# Side-chain changes in a minibinder for a bacterial glutaredoxin

The target, a bacterial glutaredoxin: MSNVVLYTKAYCPFCQRALALLDSKGVDYTNIDIGVHPERRDEMIDKANGGYTVPQIFINDEHIGGCDDMMAIEAQGLLDAKLNA

The starting minibinder, 85 residues long: GKSNEELFDEFLKELEKRDRKKLEELYKKEPEKLKSREGVAYELKEVFEEVLKENYPGLVISPEHLERYLDMVMRLLEEVKRKNQ

Predicted complex (target, then binder):
Amino acid sequence: MSNVVLYTKAYCPFCQRALALLDSKGVDYTNIDIGVHPERRDEMIDKANGGYTVPQIFINDEHIGGCDDMMAIEAQGLLDAKLNA
Amino acid sequence: GKSNEELFDEFLKELEKRDRKKLEELYKKEPEKLKSREGVAYELKEVFEEVLKENYPGLVISPEHLERYLDMVMRLLEEVKRKNQ
């Protein structure tokens, strides 16, 4: 059972793509919209070691990166193992 | 009046003009910000939100619309790079 957290914004095509992949796998994630909750932006940047773009994706507190990073892990066949750890 | 699709088409044309100008400026002054797709989208977000809020406040934006927007942005980026290489 994994703890999956994303930081997102409205009107973000990469956020939409990341969420769609997780939805396709039936993942129960926490979606933190930093446009709605701007006070959560600094915590994202701190946890992402300076990463300031959206999305930022964390699985069991491990920083996965953004959309392209998660898609690369999926293409390697490694994402399911991270989601089930 | 105009349909939501006609309004989105107009919105996208206005964005194309403003995003081109912004991308040319960034390419000249801060090209490192254009190295990733997610970084490019980040730099253009303010323009998107300003035009939407000020000129098209009732426009409903779908996931398909966001994909069309991203396609337009990526095409513009390639054109700017080619013009200024």
């Amino acid at each position: 059972m994994s703890n999956v957290v994303l930081y997102t914004k409205a009107y973000c095509p990469f956020c939409q793509r990341a969420l769609a992949l997780l939805d396709s796998k039936g993942v129960d994630y926490t979606n933190i919209d930093i446009g709605v909750h701007p006070e959560r932006r600094d915590e994202m940047i701190d946890k992402a070691n300076g990463g300031y773009t959206v999305p930022q994706i964390f699985i069991n507190d491990e920083h996965i990166g953004g959309c392209d990073d998660m898609m690369a892990i999926e293409a390697q066949g490694l994402l399911d193992a991270k989601l089930n750890a | 009046g105009k349909s939501n699709e006609e309004l989105f088409d107009e919105f996208l044309k206005e964005l194309e003009k403003r995003d081109r100008k912004k991308l040319e400026e960034l390419y000249k002054k801060e090209p490192e910000k254009l190295k990733s797709r997610e970084g490019v989208a980040y730099e253009l977000k303010e323009v998107f939100e300003e035009v939407l809020k000020e000129n098209y406040p009732g426009l409903v934006i779908s996931p398909e619309h966001l994909e069309r927007y991203l396609d337009m942005v990526m095409r513009l980026l390639e054109e700017v790079k080619r013009k200024n290489q």

The site centred on the target's Tyr11, Cys12, Pro13 and Phe14, a largely nonpolar stretch flanked by Lys9, Gln16, Arg17 and Asp68. Target Arg41, Tyr52 and Thr53 formed a further patch. The binder covered this surface with helices 3 and 4 and the loop between them.

All structures and binding effects described here were computed, not measured. Each round altered the best design so far, called the baseline, and was compared with it. Changed residues always belong to the binder.

Round 1. The Leu66 to Phe variant was predicted to perform far worse than the baseline. Leu66, in helix 4, had rested against target Tyr11 and Gln16, whereas the variant could not be placed reliably on the target. The rigid ring was probably too bulky for the space leucine occupied.

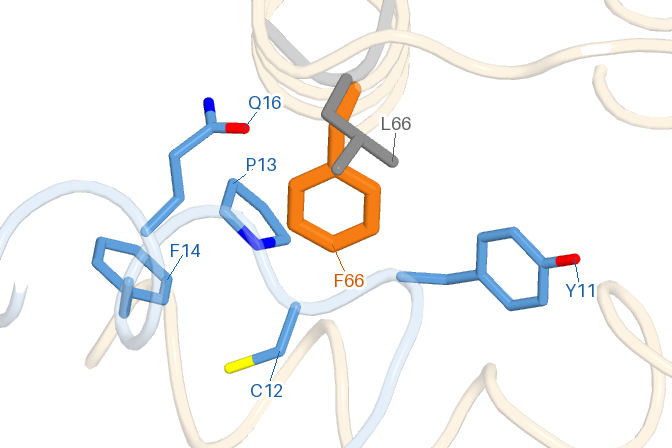
Leu66 to Phe, overlaid on the earlier pose near target Tyr11, Pro13 and Gln16, with the old side chain gray, the new one orange and target residues blue. Only one of the repeated predictions is pictured each time, with dashes for its possible hydrogen bonds; the text goes by what most predictions agree on, which may be fewer bonds.

Round 2. The computed verdict on Ala41 to Ile was improved binding. In helix 3, alanine had touched only target Phe14, while isoleucine reached Pro13 as well. The larger side chain presumably buried more of this nonpolar surface. Ile41 entered the baseline.

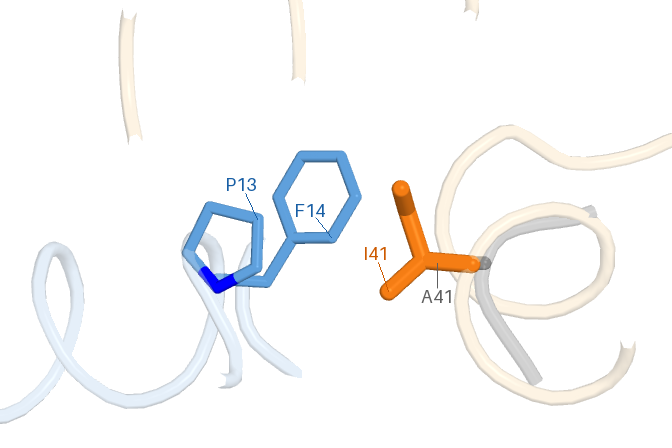
Ala41 to Ile beside target Pro13 and Phe14.

Round 3. Put simply, Lys21 to Glu left the binder predicted to stick about as before. Neither residue at this helix 1 position made lasting contact with the target, which may be why reversing the charge mattered so little. Lys21 was retained.

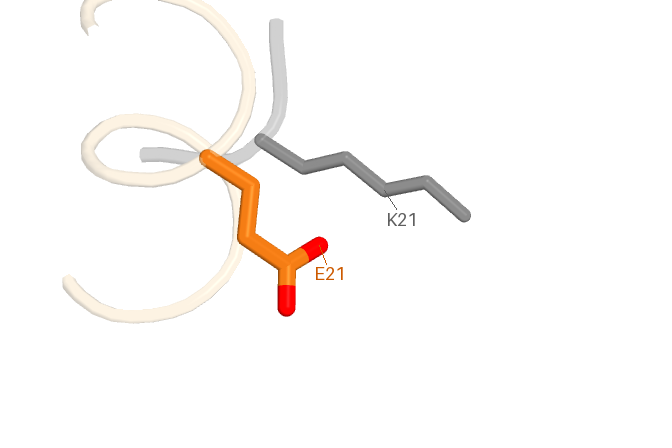
Lys21 to Glu, with no target residue near enough to draw.

Round 4. When Leu70 to Phe was applied, predicted binding fell sharply. Leu70, in helix 4, had lain against target Pro13 and Phe14, and no dependable binding arrangement emerged for the variant. Both side chains are hydrophobic, so size or shape was the likelier problem. Leucine stayed.

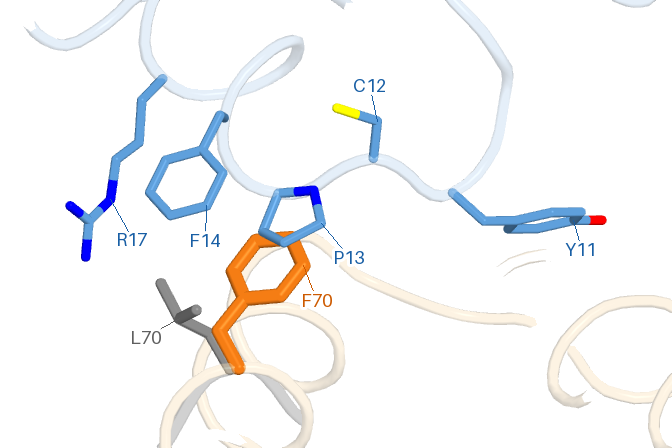
Leu70 to Phe, overlaid on the earlier pose near target Pro13, Phe14 and Arg17.

Round 5. Grafting Arg37 to Ser, Ile41 to Val and Leu70 to Glu onto the baseline greatly loosened its modelled grip. All three original residues had touched target Phe14, and Arg37 had also formed a salt bridge with target Asp68. The variant's placement was uncertain. A carboxylate facing nonpolar rings could be costly, as could shortening two other contacting side chains, but these effects could not be separated.

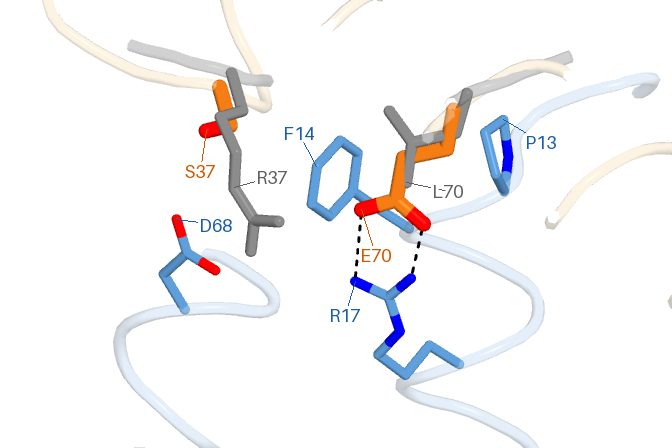
Leu70 to Glu and Arg37 to Ser near target Pro13, Phe14, Arg17 and Asp68.

Round 6. Against the target, the Tyr42 to Arg variant was predicted to perform far worse than the baseline. Tyr42, in helix 3, had hydrogen-bonded to target Arg41 and leaned on target Tyr52 and Thr53. With arginine, no convincing complex was found. The change plausibly sacrificed ring packing and brought two positive charges together.

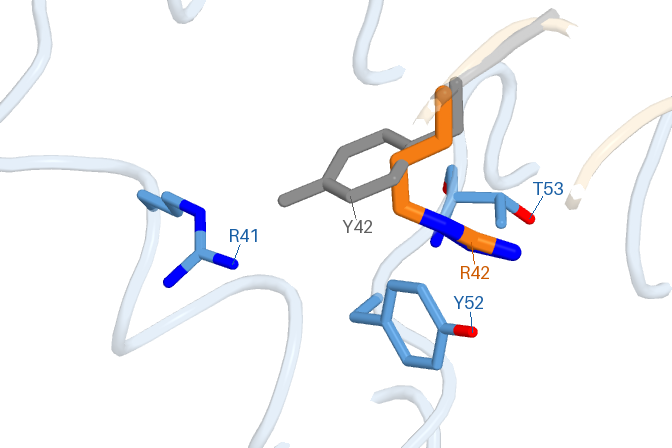
Tyr42 to Arg, overlaid on the earlier pose beside target Arg41, Tyr52 and Thr53.

Round 7. The computed verdict on Arg37 to Tyr, Phe48 to Trp and Pro63 to Gln was greatly reduced binding. The original residues had met target Phe14, Tyr11 and Gln16, respectively, but the variant's contacts could not be assigned with confidence. Crowding by the new rings or loss of the salt bridge to target Asp68 may have contributed.

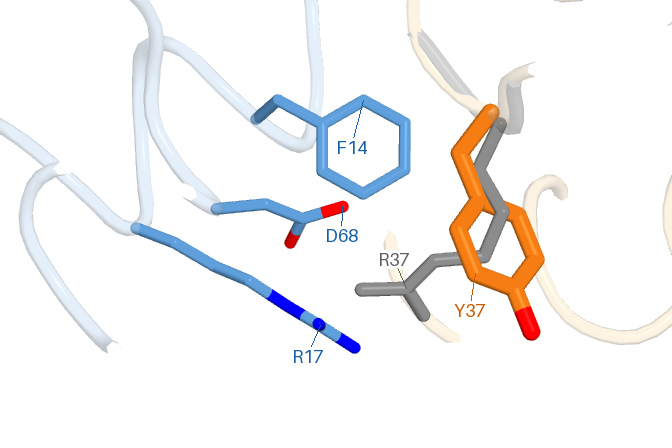
Arg37 to Tyr, overlaid on the earlier pose near target Phe14, Arg17 and Asp68.

Round 8. Together, Arg37 to Pro, Glu46 to Asp and Asp71 to Lys were predicted to make the binder stick more tightly. Pro37, in helix 3, still touched target Phe14. The salt bridge to target Asp68 disappeared, but so did a positive charge close to target Arg17. Positions 46 and 71 made no persistent target contact before or after, and binder Glu38 lost contact with target Gly66. Relief of repulsion might explain the gain, although no change was tested alone. All three entered the baseline.

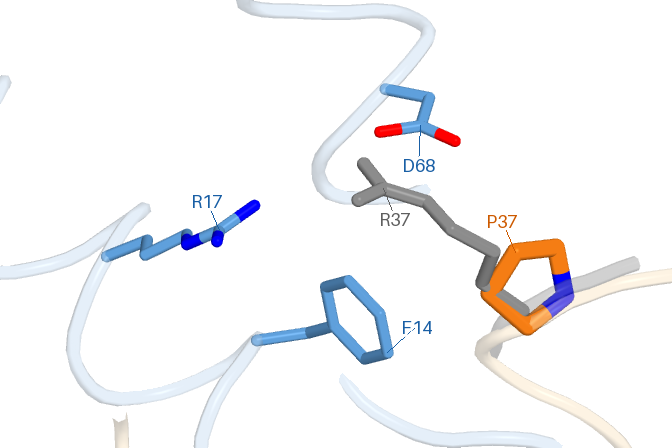
Arg37 to Pro near target Phe14, Arg17 and Asp68.

Round 9. When Pro37 to Lys, Leu52 to Met and Asn55 to Lys were applied, predicted binding dropped steeply. Along helix 3, position 37 still met target Phe14, position 52 still met target Tyr11, and position 55 remained without a stable partner. These contacts did not explain the drop. Restoring positive charge near target Arg17 was one possible cause, though no such close approach was seen.

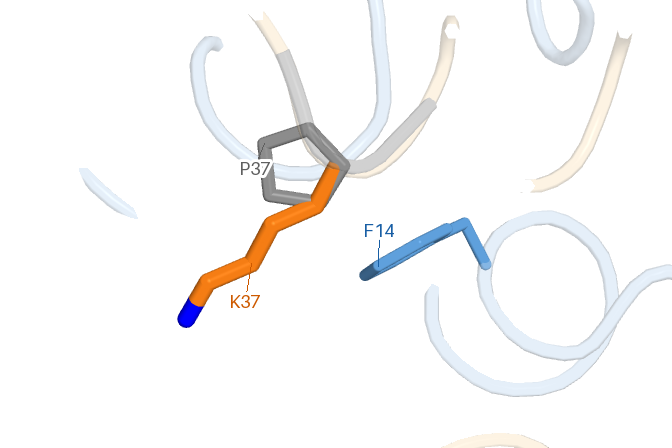
Pro37 to Lys beside target Phe14.

Round 10. Introducing Leu70 to Thr into the baseline loosened its modelled grip. Threonine kept the contacts with target Pro13 and Phe14, but, being smaller and partly polar, it probably covered them less well. Alongside round 4, this suggested a narrow preference for leucine's size and character.

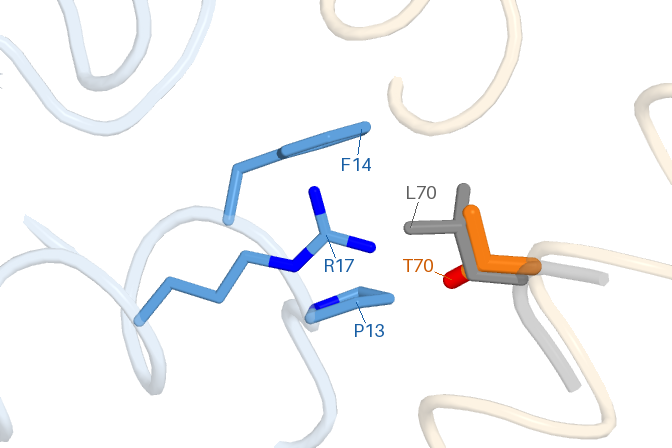
Leu70 to Thr near target Pro13, Phe14 and Arg17.

Round 11. The variant carrying Ile41 to Val, Lys45 to Arg and Leu70 to Met was predicted to perform far worse than the baseline. Val41 and Met70 stayed against target Pro13 and Phe14, and methionine also reached target Arg17. Arg45 lost the contact that lysine had made with target Lys9. That loss or a poorer nonpolar fit could have mattered, but no single change could be blamed.

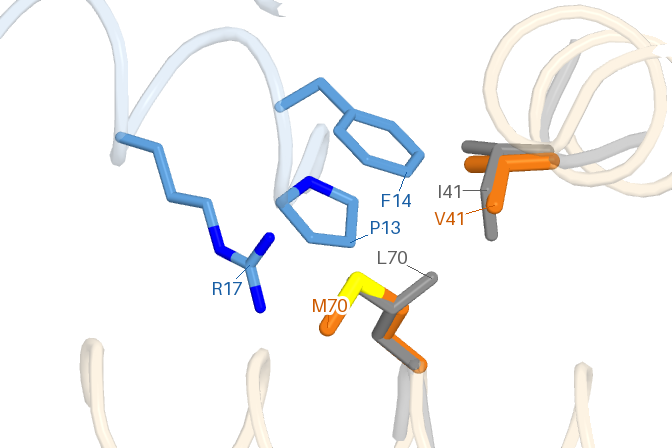
Leu70 to Met and Ile41 to Val near target Pro13, Phe14 and Arg17.

Round 12. The computed verdict on Ile41 to Met was reduced binding. Methionine touched target Pro13 and Phe14, as isoleucine had, but two helix 4 contacts vanished: binder Pro63 with target Gln16, and binder Tyr69 with target Pro13. The longer side chain may have shifted how the neighbouring helix sat on the target.

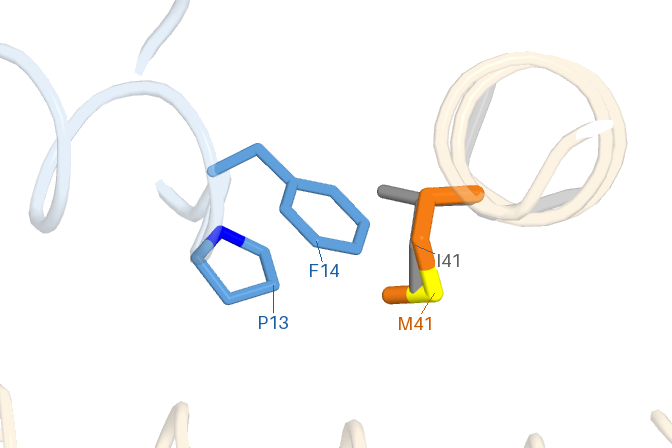
Ile41 to Met beside target Pro13 and Phe14.

Round 13. Put simply, Glu67 to Asp was predicted to make the binder stick less tightly. Both acids formed a salt bridge from helix 4 to target Arg17, so the pairing alone did not explain the result. Aspartate is one methylene shorter and less suited to helices, and either property could have carried a cost.

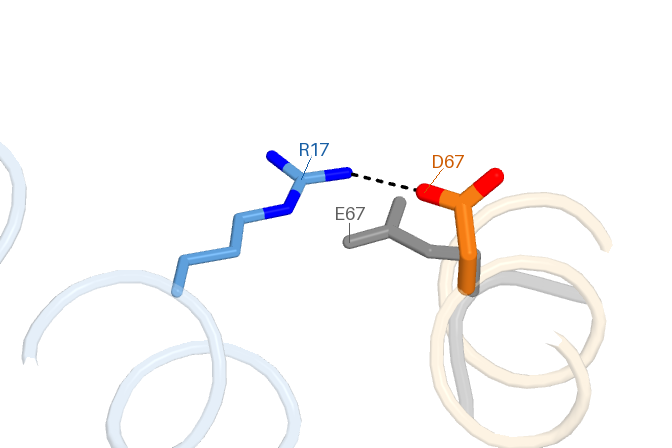
Glu67 to Asp beside target Arg17.

Round 14. With Pro37 to Ile, Glu49 to Trp and Leu52 to Met applied, expected binding went down sharply. In the baseline, Pro37 had touched target Phe14, Glu49 had formed a salt bridge with target Lys9, and Leu52 had met target Tyr11. The variant gave no trustworthy pose. Tryptophan could not have preserved the salt bridge, though Met52, shared with round 9, and Ile37 were also possible causes.

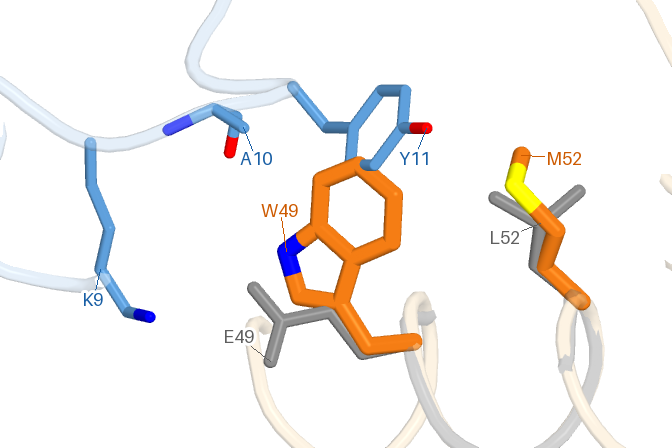
Glu49 to Trp and Leu52 to Met, overlaid on the earlier pose near target Lys9, Ala10 and Tyr11.

Round 15. Grafting Lys33 to Asn, Glu67 to Phe and Leu70 to Tyr onto the baseline greatly weakened its predicted grip. The variant could not be positioned with any certainty. Lys33, in helix 2, had lacked a regular target partner, so suspicion fell on helix 4. There, Phe67 removed the charge that had paired with target Arg17, while Tyr70 may have crowded target Pro13 and Phe14.

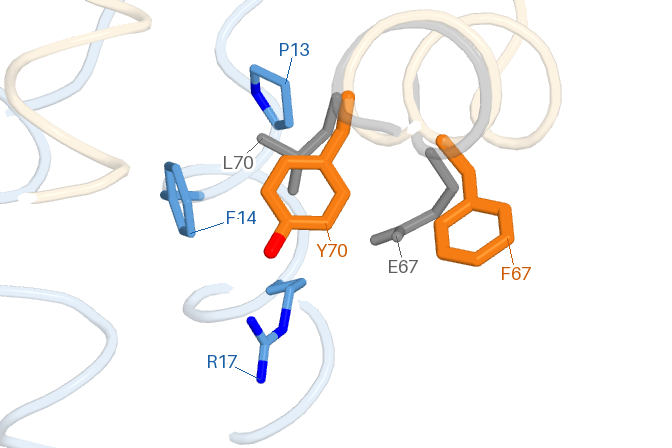
Leu70 to Tyr and Glu67 to Phe near target Pro13, Phe14 and Arg17.

Round 16. The Lys45 to Ser variant was predicted to perform better than the baseline. Lys45, in helix 3, had lain against target Lys9, whereas serine hydrogen-bonded to it. Binder Asp46 also gained a salt bridge to that lysine, and binder Leu66 regained a contact with target Gln16 seen in the starting design. A small, neutral side chain probably gave Lys9 more room and more favorable charges around it. Ser45 entered the baseline.

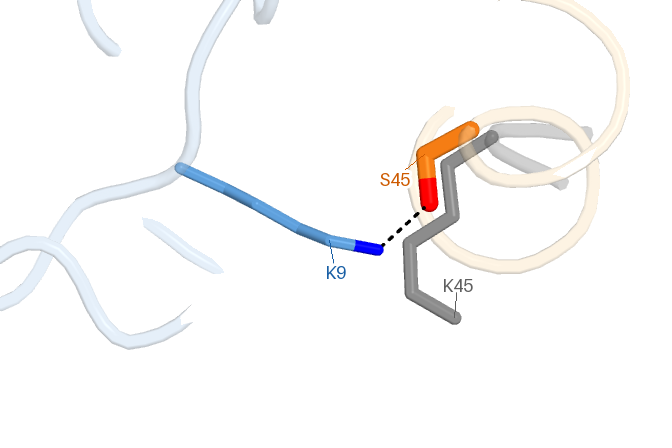
Lys45 to Ser beside target Lys9.

Round 17. The computed verdict on Ile41 to Phe was reduced binding. The ring met the same target residues, Pro13 and Phe14, so the contacts offered no direct explanation. Since isoleucine had also outperformed alanine and methionine, its compact, branched shape seemed to matter more than bulk alone.

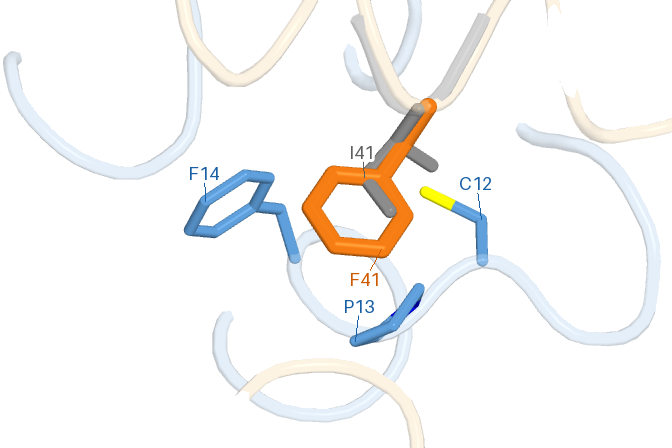
Ile41 to Phe near target Cys12, Pro13 and Phe14.

Round 18. Glu38 to Asn left the binder predicted to stick about as tightly as before. In helix 3, asparagine kept the contact with target Phe14, added one with target Thr53, and removed a negative charge near target Asp68. Why these apparent advantages brought no gain was unclear. Glu38 was retained.

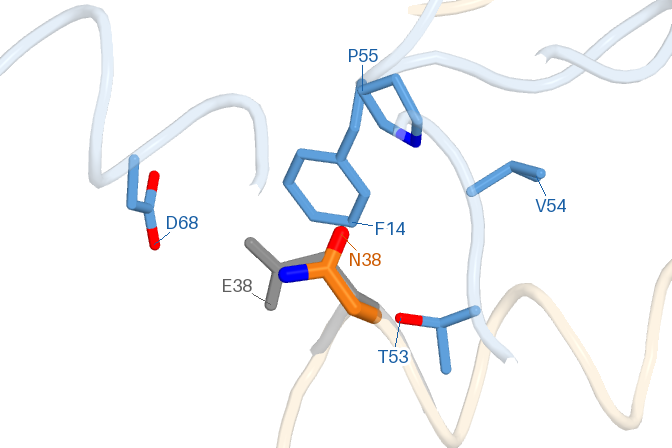
Glu38 to Asn near target Phe14, Thr53 and Asp68.

Round 19. When Phe48 to Glu was applied, predicted binding went down. Both side chains reached from helix 3 to target Tyr11, but glutamate presumably made a poorer partner for that ring, offering less nonpolar surface and a charge that is costly to shield from water. Phe48 stayed.

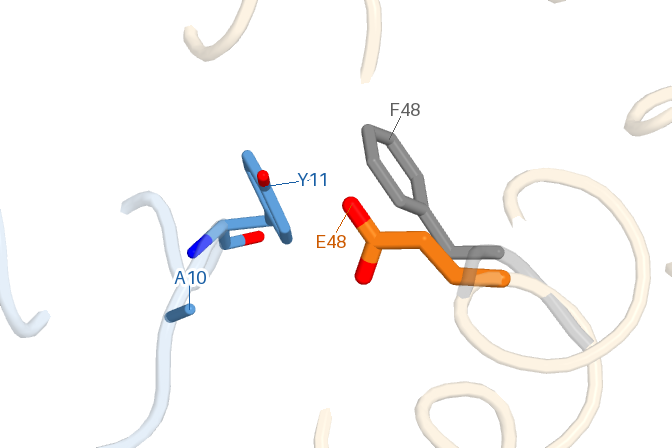
Phe48 to Glu beside target Ala10 and Tyr11.

The best design overall was the baseline established in round 16: GKSNEELFDEFLKELEKRDRKKLEELYKKEPEKLKSPEGVIYELSDVFEEVLKENYPGLVISPEHLERYLKMVMRLLEEVKRKNQ

It carried Arg37 to Pro, Ala41 to Ile, Lys45 to Ser, Glu46 to Asp and Asp71 to Lys. Its predicted binding was far better than that of the starting design, and its interface was modelled with confidence.

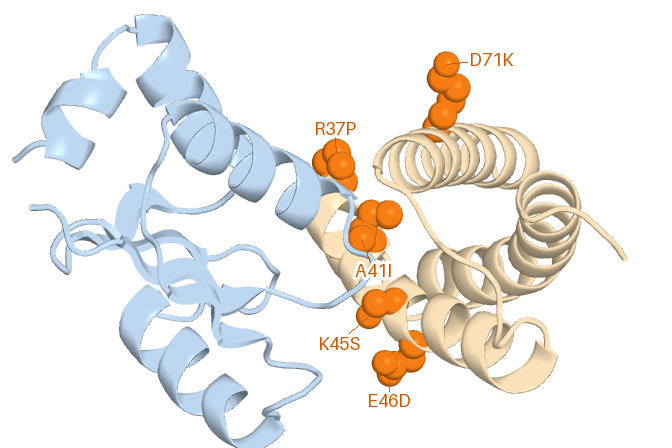
The whole final complex, with the target pale blue, the binder pale orange and side chains that differ from the start shown as orange spheres.

For this target, the predictions favored closely fitted aliphatic side chains at the centre: binder Ile41 and Leu70 over target Pro13 and Phe14, and binder Leu66 against target Tyr11, Pro13 and Gln16. Aromatic residues suited the flanks, with binder Phe48 on target Tyr11 and binder Tyr42 at target Arg41, Tyr52 and Thr53. Binder Pro37, Leu52, Ile61, Pro63 and Tyr69 added packing, although their individual contributions were not isolated.

At the charged edges, the predictions favored acidic or small polar partners: binder Glu67 for target Arg17, and binder Ser45 with Asp46 for target Lys9. They argued against phenylalanine at binder positions 41, 66 and 70, alanine or methionine at 41, threonine at 70, glutamate at 48 and a shorter acid at 67. More tentatively, they favored keeping positive charge away from binder positions 37, 42 and 45, each of which lay near a basic residue of the target.